# Mutating an antibody Fv against a HicB family antitoxin

The target was a type II toxin-antitoxin system HicB family antitoxin from Gammaproteobacteria.

Target sequence: MYFSVGIETPNDDTEAYSLVVPALCIGSYRCYSAADTENDIAAMATEAIQLMLETMKEDGFPVAELRDSGKLTYRQLADYQDCDNWLLLHVDVSAFMN

Starting Fv, numbered sequentially along each of its heavy (HC) and light (LC) chains: VH: QVQLVQSGAEVKKPGSSVKVSCKASGGSINESLVSWVRQAPGQGLEWMGWIVPINGMANYAQKFQGRVIITADESSNTAYMELNSLKSEDTAVYYCAKVMDPKERGDEYGYGLTLAIWGQGTMVTVSS VL: DIVLTQTPLSLPVSLGDQASISCRSSQSLVDNNGDSELHWYLQKPGQSPKLLIYKASNRASGVPDRFSGSGSGTDFTLKISRVEAEDLGVYFCSQDLDDDDITFGAGTKLELK

A model of the two together, with the target as the first chain:
């Protein structure tokens, strides 16, 4: 499945990149992460997605019904206006299906 | 093996629209990323946009923003590209292409838009 | 936009020659994995493009061993060790570093002398 990852760039080198995965911010679920460097963003986002998908599977959530609306939709929403960049990630969700 | 079969050639007048179809057979493209690329006669390749058919997640090249609409029908395993307000410079062969599976690419993280499987192309001629 | 510059634009060869085609990017093509997102396609006359090389140096399935890609970052080369008649056509480099800025080189026509 393809996921959009919203990125908030830190103001200085002492702060981390803030990451959000809007497709996994549904109902009571929230998928946030952080990365110390730009090169760590993809790894940290992938791990956060996999951990959330594992939790959703354990809860009996229908992972096969998850949808990502794309960055063009999300950056119009107030919740994601602080994201200054977006990453498209592919994550294999087959292991997390019920 | 997935194959992409596109709709037939079209002749259009300036100011009209064209909608090209791209049907997959031998496998599903619904969770895949399908890209659209055009080639004017004797010219190079120009990316137009892409879609993930299962949910309609799409992105467009800045040049075509506002003129191109890429859609999909999950039930028919078909993607579509519509180009509006046609001009003579839109005369081209229009291709759809499926990206390489991320597992086959061997990516540790992220994605790629590498175009592994191409349709046969659809010639669109815009003339007065 | 990331600009890809191919040289030469036309490459006349005899069958059996070694051929070398260059692609230069206006920006680094290194992604988050440390891979260079530079790809090579061959378009034979009257045909759709076909993927040859992905991520600078990986041959796509069914591509003969005489094709090899090299380079990283901004400078890339496609080599054909012994040109065959089926290799004639136009070679394009392409980059897809970002999901909204996919670009192609102008092409290199490989043709008989």
């Amino acid at each position: 499945m393809y996921f959009s990852v919203g990125i908030e760039t830190p103001n200085d080198d002492t702060e981390a990149y803030s990451l959000v995965v809007p497709a996994l911010c549904i109902g009571s679920y929230r998928c946030y992460s952080a990365a110390d460097t730009e090169n760590d963003i993809a790894a940290m986002a992938t791990e956060a997605i996999q951990l959330m998908l594992e939790t959703m599977k354990e809860d009996g959530f229908p992972v096969a019904e998850l949808r990502d609306s794309g960055k063009l939709t999300y950056r119009q929403l107030a919740d994601y206006q602080d994201c200054d960049n977006w990453l498209l990630l592919h994550v294999d969700v087959s292991a997390f299906m019920n | 093996q997935v194959q992409l079969v596109q709709s037939g050639a079209e002749v259009k007048k300036p100011g009209s629209s064209v909608k090209v179809s791209c049907k997959a057979s031998g496998g599903s493209i619904n969770e895949s990323l399908v890209s659209w690329v055009r080639q004017a006669p004797g010219q190079g390749l120009e990316w137009m946009g892409w879609i993930v058919p299962i949910n309609g997640m799409a992105n467009y090249a800045q040049k075509f923003q506002g003129r191109v609409i890429i859609t999909a029908d999950e039930s028919s395993n078909t993607a579509y590209m519509e180009l509006n307000s046609l001009k003579s410079e839109d005369t081209a062969v229009y291709y759809c292409a499926k990206v390489m599976d991320p597992k086959e690419r061997g990516d540790e993280y992220g994605y790629g838009l590498t175009l592994a499987i191409w349709g046969q192309g659809t010639m669109v001629t815009v003339s007065s | 936009d990331i600009v890809l510059t191919q040289t030469p634009l036309s490459l006349p060869v005899s069958l059996g020659d070694q051929a070398s085609i260059s692609c230069r990017s206006s920006q680094s093509l290194v992604d988050n994995n440390g891979d260079s997102e530079l790809h090579w396609y061959l378009q034979k006359p009257g045909q759709s493009p076909k993927l040859l090389i992905y991520k600078a140096s990986n041959r796509a399935s069914g591509v003969p061993d005489r094709f090899s890609g090299s380079g990283s970052g901004t400078d890339f080369t496609l080599k054909i060790s012994r040109v065959e008649a089926e290799d004639l056509g136009v070679y394009f480099c392409s980059q897809d570093l970002d999901d909204d800025d996919i670009t192609f080189g102008a092409g290199t026509k490989l043709e008989l002398k």

All structures and binding outcomes were computed predictions of the interface, and none was checked by experiment.

## HC p.Tyr109Lys

The predicted verdict on HC p.Tyr109Lys was strongly detrimental. In the starting design, this CDR-H3 tyrosine lay against Ala42, Ala43 and Thr46 on a target helix, whereas the lysine variant could not be placed reliably. Those small side chains probably suited a broad aromatic ring better than a flexible, charged chain.

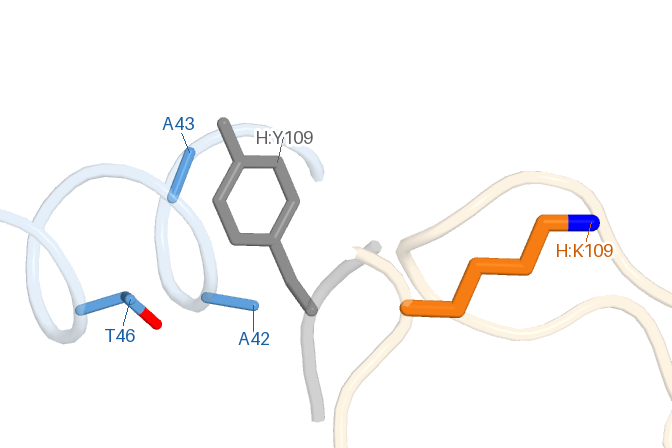
HC p.Tyr109Lys is overlaid on the earlier pose, with the old side chain gray, the new one orange, and target Ala42, Ala43 and Thr46 blue. Dashes in these pictures mark polar contacts in a single prediction; some don't hold up in repeat predictions, and the text doesn't count them.

## HC p.Ile54Thr, HC p.Met57His and LC p.Asp100Gly

Together, HC p.Ile54Thr, HC p.Met57His and LC p.Asp100Gly seemed to diminish predicted affinity greatly. In CDR-H2, Ile54 had touched target Arg67, and Met57 had reached target Tyr2, Asp68, Gly70 and Leu88. LC Asp100 had formed a salt bridge with target Lys71. No dependable complex emerged, and either reduced hydrophobic packing or the missing charge could have been responsible.

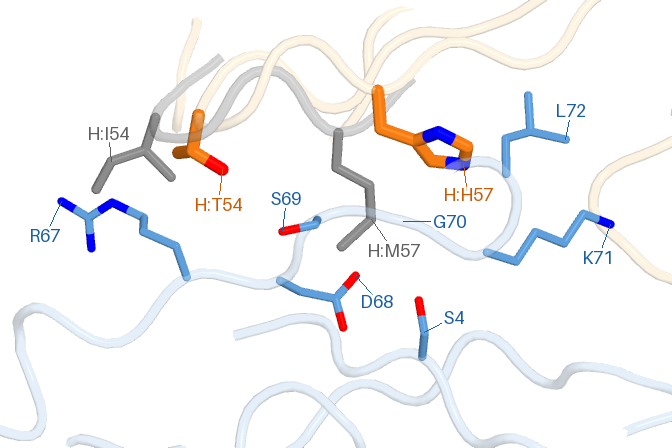
HC p.Met57His and HC p.Ile54Thr are shown with target Ser4 and Arg67 through Leu72.

## HC p.Tyr111Ser

When it came to HC p.Tyr111Ser, modelled binding got much worse. This CDR-H3 tyrosine had rested on Leu88 in a target strand, and with serine the binding mode became uncertain. Serine was probably too small and polar to cover the leucine.

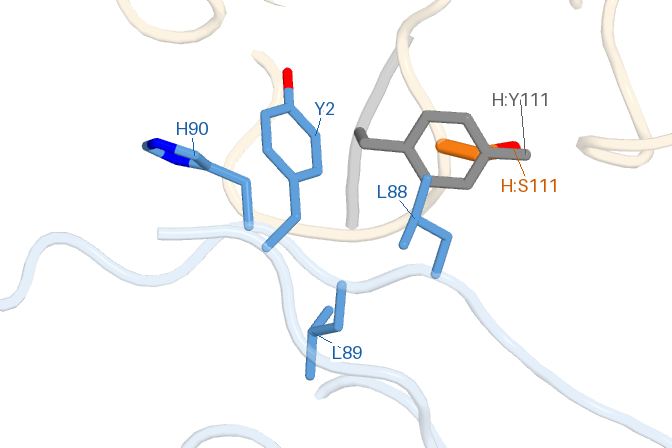
HC p.Tyr111Ser appears beside target Tyr2, Leu88, Leu89 and His90.

## HC p.Tyr111Val

Judged against the running best, still the starting design, the HC p.Tyr111Val variant's predicted hold was firmer. Valine kept the contact with target Leu88 and added Tyr2 and His90, while HC Tyr60 gained a contact with target Leu72. Taken with the serine result, this suggested a preference for a compact nonpolar side chain against these strands. The variant became the running best.

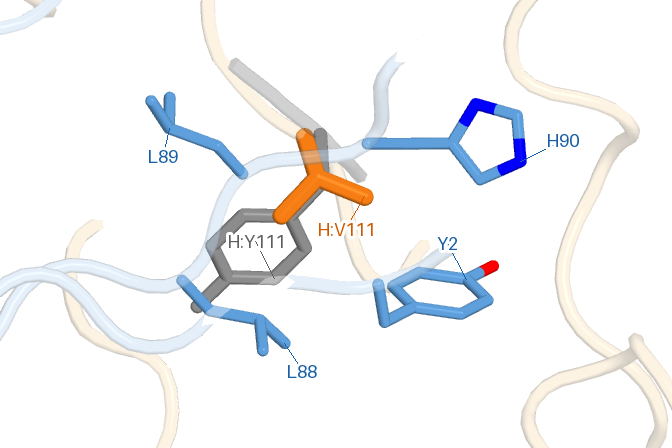
HC p.Tyr111Val appears beside target Tyr2, Leu88, Leu89 and His90.

## HC p.Asp101Glu, HC p.Glu108Thr and LC p.Asp35Asn

Introducing HC p.Asp101Glu, HC p.Glu108Thr and LC p.Asp35Asn sharply lowered expected affinity. None of the original residues, in CDR-H3 and CDR-L1, had touched the target consistently, yet the variant had no convincing placement. The contacts did not explain this result.

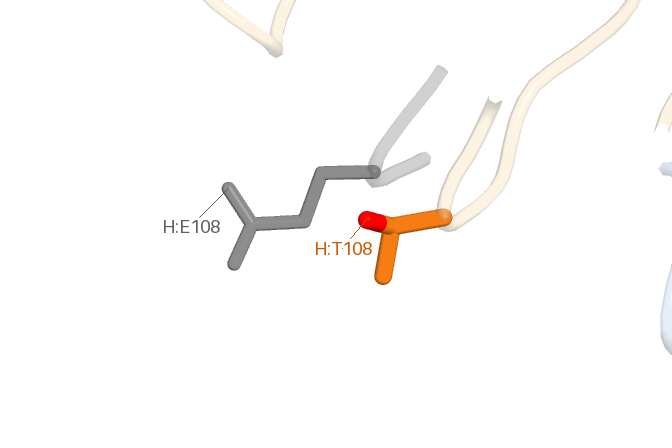
HC p.Glu108Thr is shown with no target residue near enough to draw.

## HC p.Gly56Asp, HC p.Val111Tyr and LC p.Asp99Tyr

The combination of HC p.Gly56Asp, HC p.Val111Tyr and LC p.Asp99Tyr badly hurt predicted binding. It undid the favorable valine and removed LC Asp99 from CDR-L3, where it had paired with target Lys71 and leaned on Leu88. HC Gly56 had made no lasting contact. The new complex was too uncertain to interpret, and the cost could not be divided among the mutations.

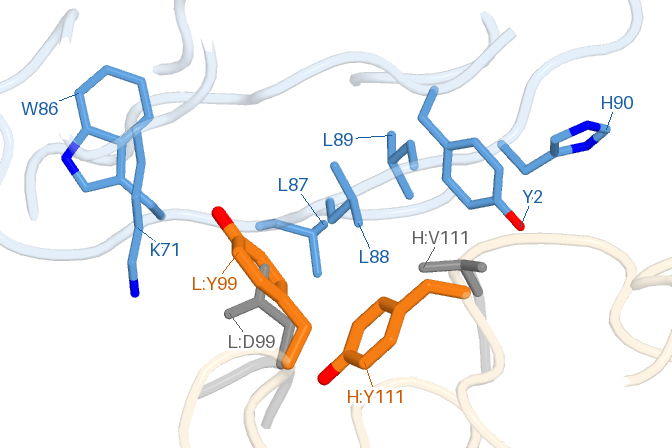
HC p.Val111Tyr and LC p.Asp99Tyr are drawn with target Tyr2, Lys71 and Trp86 through His90.

## LC p.Asn32Tyr

The computed verdict on LC p.Asn32Tyr was inconsequential. This CDR-L1 asparagine had touched target Ala42, while tyrosine instead reached Glu38, Ile41 and Leu87, spanning a helix and a strand. HC Ile54 gained a backbone hydrogen bond to target Arg67, but HC Tyr60 lost target Leu72. Gains and losses may have cancelled, and the running best kept its asparagine.

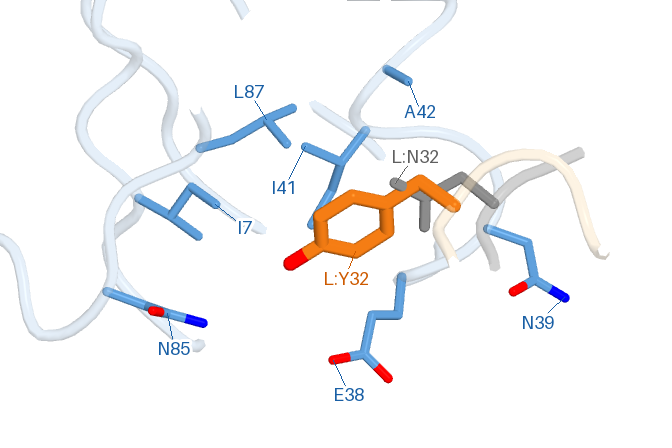
LC p.Asn32Tyr is shown among target residues including Glu38, Ile41, Ala42 and Leu87.

## HC p.Met57Tyr, HC p.Val99Phe and LC p.Asn32His

HC p.Met57Tyr, HC p.Val99Phe and LC p.Asn32His seemed to weaken modelled affinity severely. HC Met57 had fitted among target Tyr2, Leu88 and the Asp68 to Gly70 loop. HC Val99 had only grazed target Tyr2, and LC Asn32 had met target Ala42. Three new rings may have crowded the interface, although there was no trustworthy structure to confirm this.

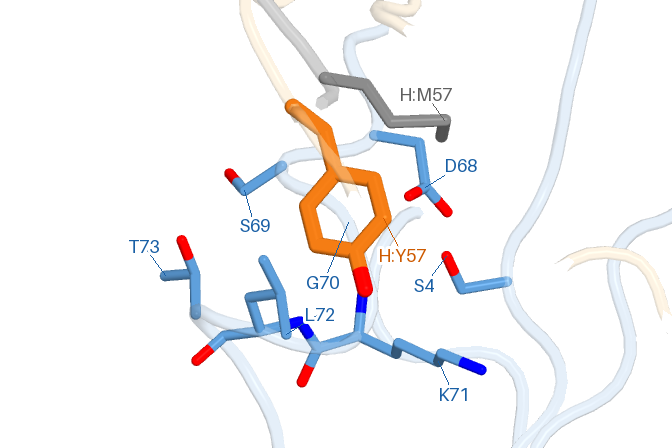
HC p.Met57Tyr is overlaid on the earlier pose near target Ser4 and Asp68 through Thr73.

## HC p.Glu31Gln, HC p.Asn55Ile and LC p.Asn32Thr

As for HC p.Glu31Gln, HC p.Asn55Ile and LC p.Asn32Thr, predicted binding got far worse. HC Glu31 had brushed target Tyr2, HC Asn55 had lain against target Arg67 and Asp68, and LC Asn32 had contacted target Ala42. The variant found no clear orientation. Isoleucine, whose side chain cannot form hydrogen bonds, may have suited that charged loop poorly, but it was not tested alone.

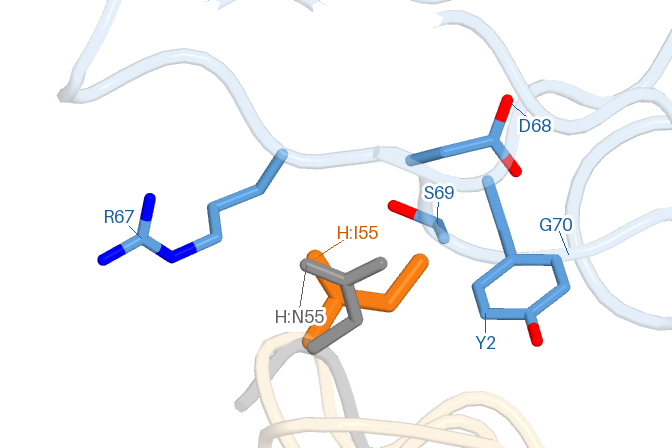
HC p.Asn55Ile is superimposed on the earlier pose beside target Tyr2 and Arg67 through Gly70.

## HC p.Ile54Val, HC p.Glu108Thr and LC p.Asn32Tyr

Against the running best, the variant with HC p.Ile54Val, HC p.Glu108Thr and LC p.Asn32Tyr had a much firmer predicted hold. HC Val54 retained target Arg67, and HC Thr108, like the glutamate, made no persistent contact. LC Tyr32 kept target Ala42 and added Asn39 and Leu87. Elsewhere, HC Gly110 gained a hydrogen bond between its backbone and that of target His90, although HC Val111 lost target Tyr2 and Leu88.

The tyrosine alone had been neutral, and the threonine had appeared in a much poorer variant, so the benefit may have depended on the combination, perhaps through a shift of CDR-H3 along the target strand. All three mutations joined HC Val111 in the running best.

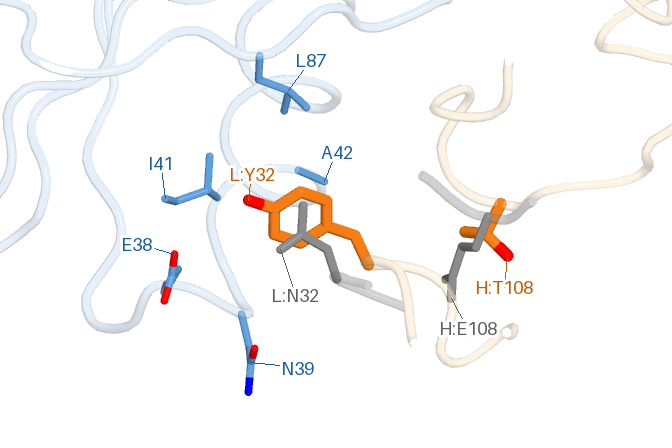
LC p.Asn32Tyr and HC p.Glu108Thr are drawn with target Glu38, Asn39, Ile41, Ala42 and Leu87.

## HC p.Val54Phe, LC p.Tyr32Ser and LC p.Asp35Asn

Introducing HC p.Val54Phe, LC p.Tyr32Ser and LC p.Asp35Asn greatly lowered computed affinity. HC Phe54 still met target Arg67, and LC position 35 remained without a stable partner. LC Ser32, however, only skimmed target Asn39 and Ala42 and no longer reached Leu87. Loss of the tyrosine's packing was the most visible explanation, though the other mutations could have contributed.

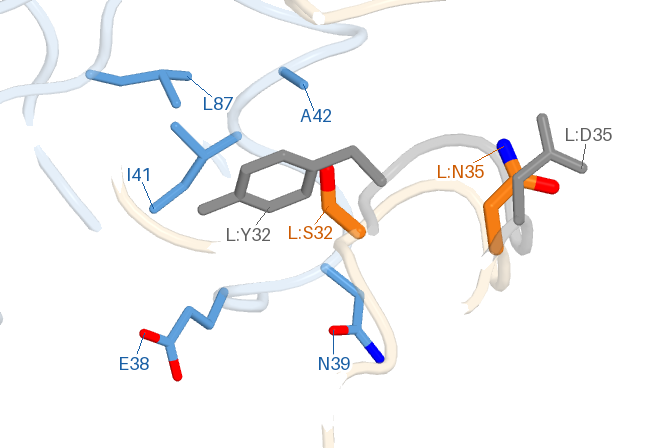
LC p.Tyr32Ser and LC p.Asp35Asn appear with target Glu38, Asn39, Ile41, Ala42 and Leu87.

## HC p.Pro102Leu, HC p.Gly110Glu and LC p.Tyr32Arg

The HC p.Pro102Leu, HC p.Gly110Glu and LC p.Tyr32Arg changes severely hurt modelled binding. Both HC residues had engaged target His90, proline by packing and glycine through its backbone, while LC Tyr32 had covered target Asn39, Ala42 and Leu87. No reliable arrangement was obtained. Replacing proline and glycine may have reshaped CDR-H3, and arginine may have been a poor substitute for the ring.

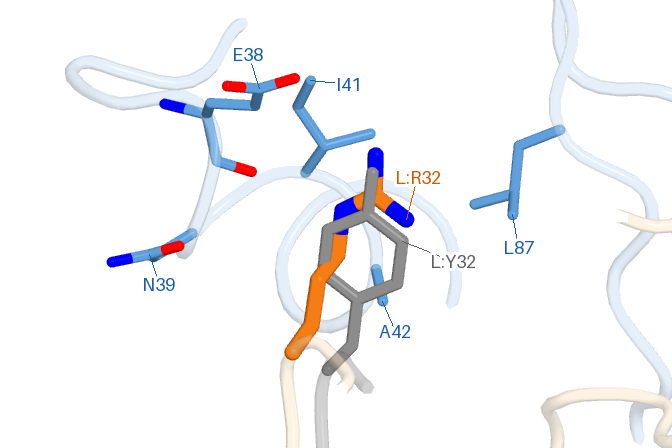
LC p.Tyr32Arg is laid over the earlier pose near target Glu38, Asn39, Ile41, Ala42 and Leu87.

## HC p.Glu31Tyr, HC p.Asn59Phe and HC p.Tyr109Ala

For HC p.Glu31Tyr, HC p.Asn59Phe and HC p.Tyr109Ala, the predicted verdict was strongly detrimental. HC Tyr31 made only glancing contacts, while HC Phe59 turned a light touch on target Lys71 and Leu72 into packing. HC Ala109 kept target Ala42 but lost Ala43 and Thr46. LC Tyr32 also traded target Asn39 and Ala42 for Glu38, and HC Tyr60 lost target Leu72. Like the earlier lysine variant, this suggested that the helix needed the ring of HC Tyr109.

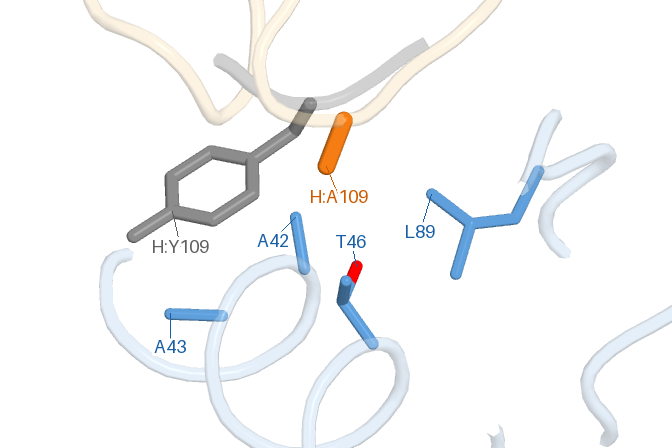
HC p.Tyr109Ala is shown with target Ala42, Ala43, Thr46 and Leu89.

## HC p.Lys103Thr

HC p.Lys103Thr seemed to leave predicted affinity essentially intact. The CDR-H3 lysine had formed a salt bridge with target Asp92, whereas threonine had no regular contact. Salt bridges often barely repay the cost of shedding water, which might explain why this one was dispensable. The running best was unchanged.

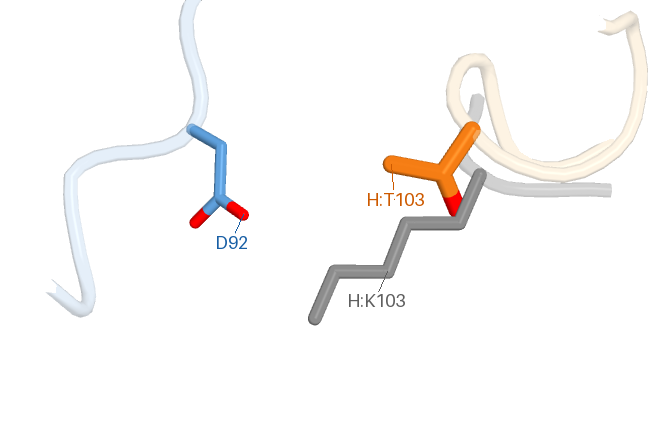
HC p.Lys103Thr is shown with target Asp92.

## HC p.Leu33Ala, HC p.Asn55Lys and HC p.Pro102Gln

When it came to HC p.Leu33Ala, HC p.Asn55Lys and HC p.Pro102Gln, expected binding got much worse. In CDR-H1, Ala33 still touched target Tyr2, and HC Gln102 kept target His90 while adding a hydrogen bond to it. HC position 55 left target Arg67 and Asp68 for Met1 and a hydrogen bond to the Leu66 backbone.

HC Val54 and Met57 lost target Arg67 and Ser69, respectively, LC Tyr32 exchanged target Asn39 for Glu38, and LC Asp100 added packing against target Lys71. Repulsion between the new lysine and target Arg67, or thinner coverage of Tyr2, may have outweighed the gains.

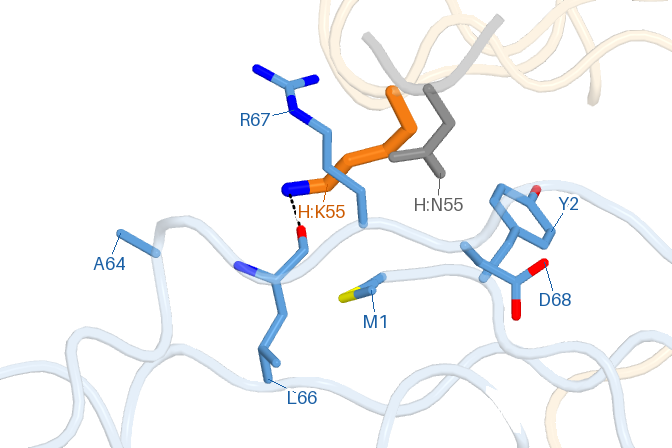
HC p.Asn55Lys appears among target Met1, Tyr2, Ala64, Leu66, Arg67 and Asp68.

## HC p.Met57Ile, HC p.Lys103Thr and HC p.Gly110Ser

Judged against the running best, the variant with HC p.Met57Ile, HC p.Lys103Thr and HC p.Gly110Ser had a firmer modelled hold. HC Ile57 retained only target Ser69 from methionine's broad footprint. HC Thr103 packed against target Asp92 in place of the salt bridge, and HC Ser110 preserved the backbone bond to target His90.

Nearby, HC Thr108 formed a main-chain hydrogen bond with target Asp92, HC Tyr109 added target Val91, and HC Val111 reached target Leu87. Meanwhile, HC Val54 and Asn55 released target Arg67, and HC Tyr60 released target Leu72. Closer pairing of CDR-H3 with the strand plausibly outweighed these losses, though no single mutation could be credited. All three were carried forward.

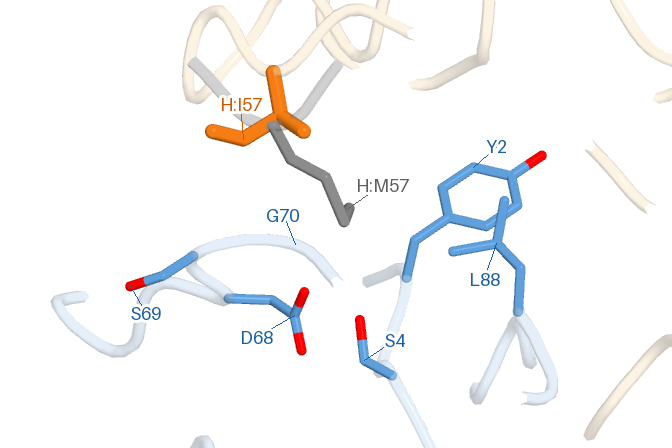
HC p.Met57Ile is drawn with target Tyr2, Ser4, Asp68, Ser69, Gly70 and Leu88.

## HC p.Pro102Tyr, HC p.Tyr109Asn and LC p.Asp100Pro

Introducing HC p.Pro102Tyr, HC p.Tyr109Asn and LC p.Asp100Pro steeply lowered predicted affinity. The mutations removed the proline against target His90, the ring over target Ala42, Ala43, Thr46 and Val91, and a salt bridge to target Lys71. The Fv could no longer be positioned with confidence, consistent with the earlier cost of replacing HC Tyr109, although each mutation may have mattered.

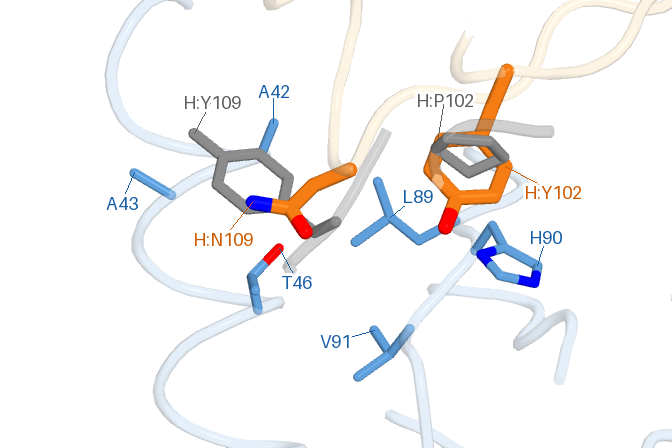
HC p.Tyr109Asn and HC p.Pro102Tyr appear with target Ala42, Ala43, Thr46 and Leu89 through Val91.

## The final design

The best design overall combined HC p.Ile54Val, p.Met57Ile, p.Lys103Thr, p.Glu108Thr, p.Gly110Ser and p.Tyr111Val with LC p.Asn32Tyr. It had a confidently modelled interface and was predicted to bind far better than the starting Fv.

Final sequence: VH: QVQLVQSGAEVKKPGSSVKVSCKASGGSINESLVSWVRQAPGQGLEWMGWIVPVNGIANYAQKFQGRVIITADESSNTAYMELNSLKSEDTAVYYCAKVMDPTERGDTYSVGLTLAIWGQGTMVTVSS VL: DIVLTQTPLSLPVSLGDQASISCRSSQSLVDYNGDSELHWYLQKPGQSPKLLIYKASNRASGVPDRFSGSGSGTDFTLKISRVEAEDLGVYFCSQDLDDDDITFGAGTKLELK

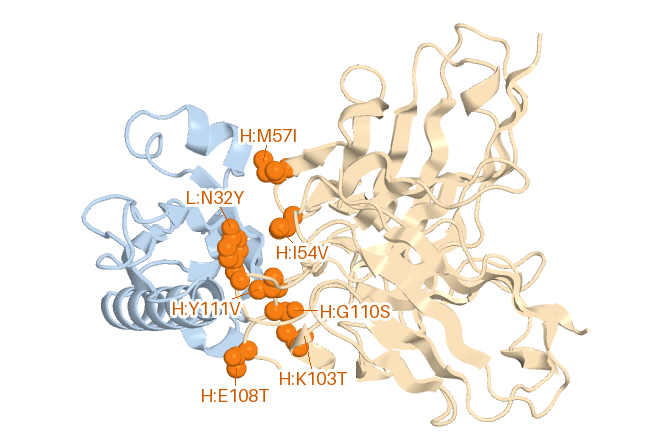
The whole final complex shows the target in pale blue, the binder in pale orange, and side chains that differ from the start as orange spheres.

## What the predictions favored

The predictions favored a CDR-H3 that ran along the target strand, with the backbones of HC Ser110 and Thr108 bonded to target His90 and Asp92. Single mutations gave the clearest support for an aromatic ring at HC 109, over target Ala42, Ala43 and Thr46, and a compact hydrophobic residue at HC 111. The better designs also kept HC 110 small and HC Pro102 against target His90, while HC 103 did not need a charge.

LC Tyr32, neutral alone, finally lay against target Ile7, Glu38, Ile41 and Leu87, with backbone bonds to Ile41 and Ala42. Every running best retained acidic LC Asp99 and Asp100 for target Lys71, hydrophobic HC Leu33 and Val52 for target Tyr2, HC Trp50 for target Leu88, and polar HC Asn55 for the loop around target Asp68. None of these retained residues was tested individually.

The clearest things to avoid were lysine at HC 109 and serine at HC 111. Combined mutations argued more tentatively against shrinking HC Tyr109 or LC Tyr32, removing the CDR-L3 acids, or replacing HC Asn55 or Pro102.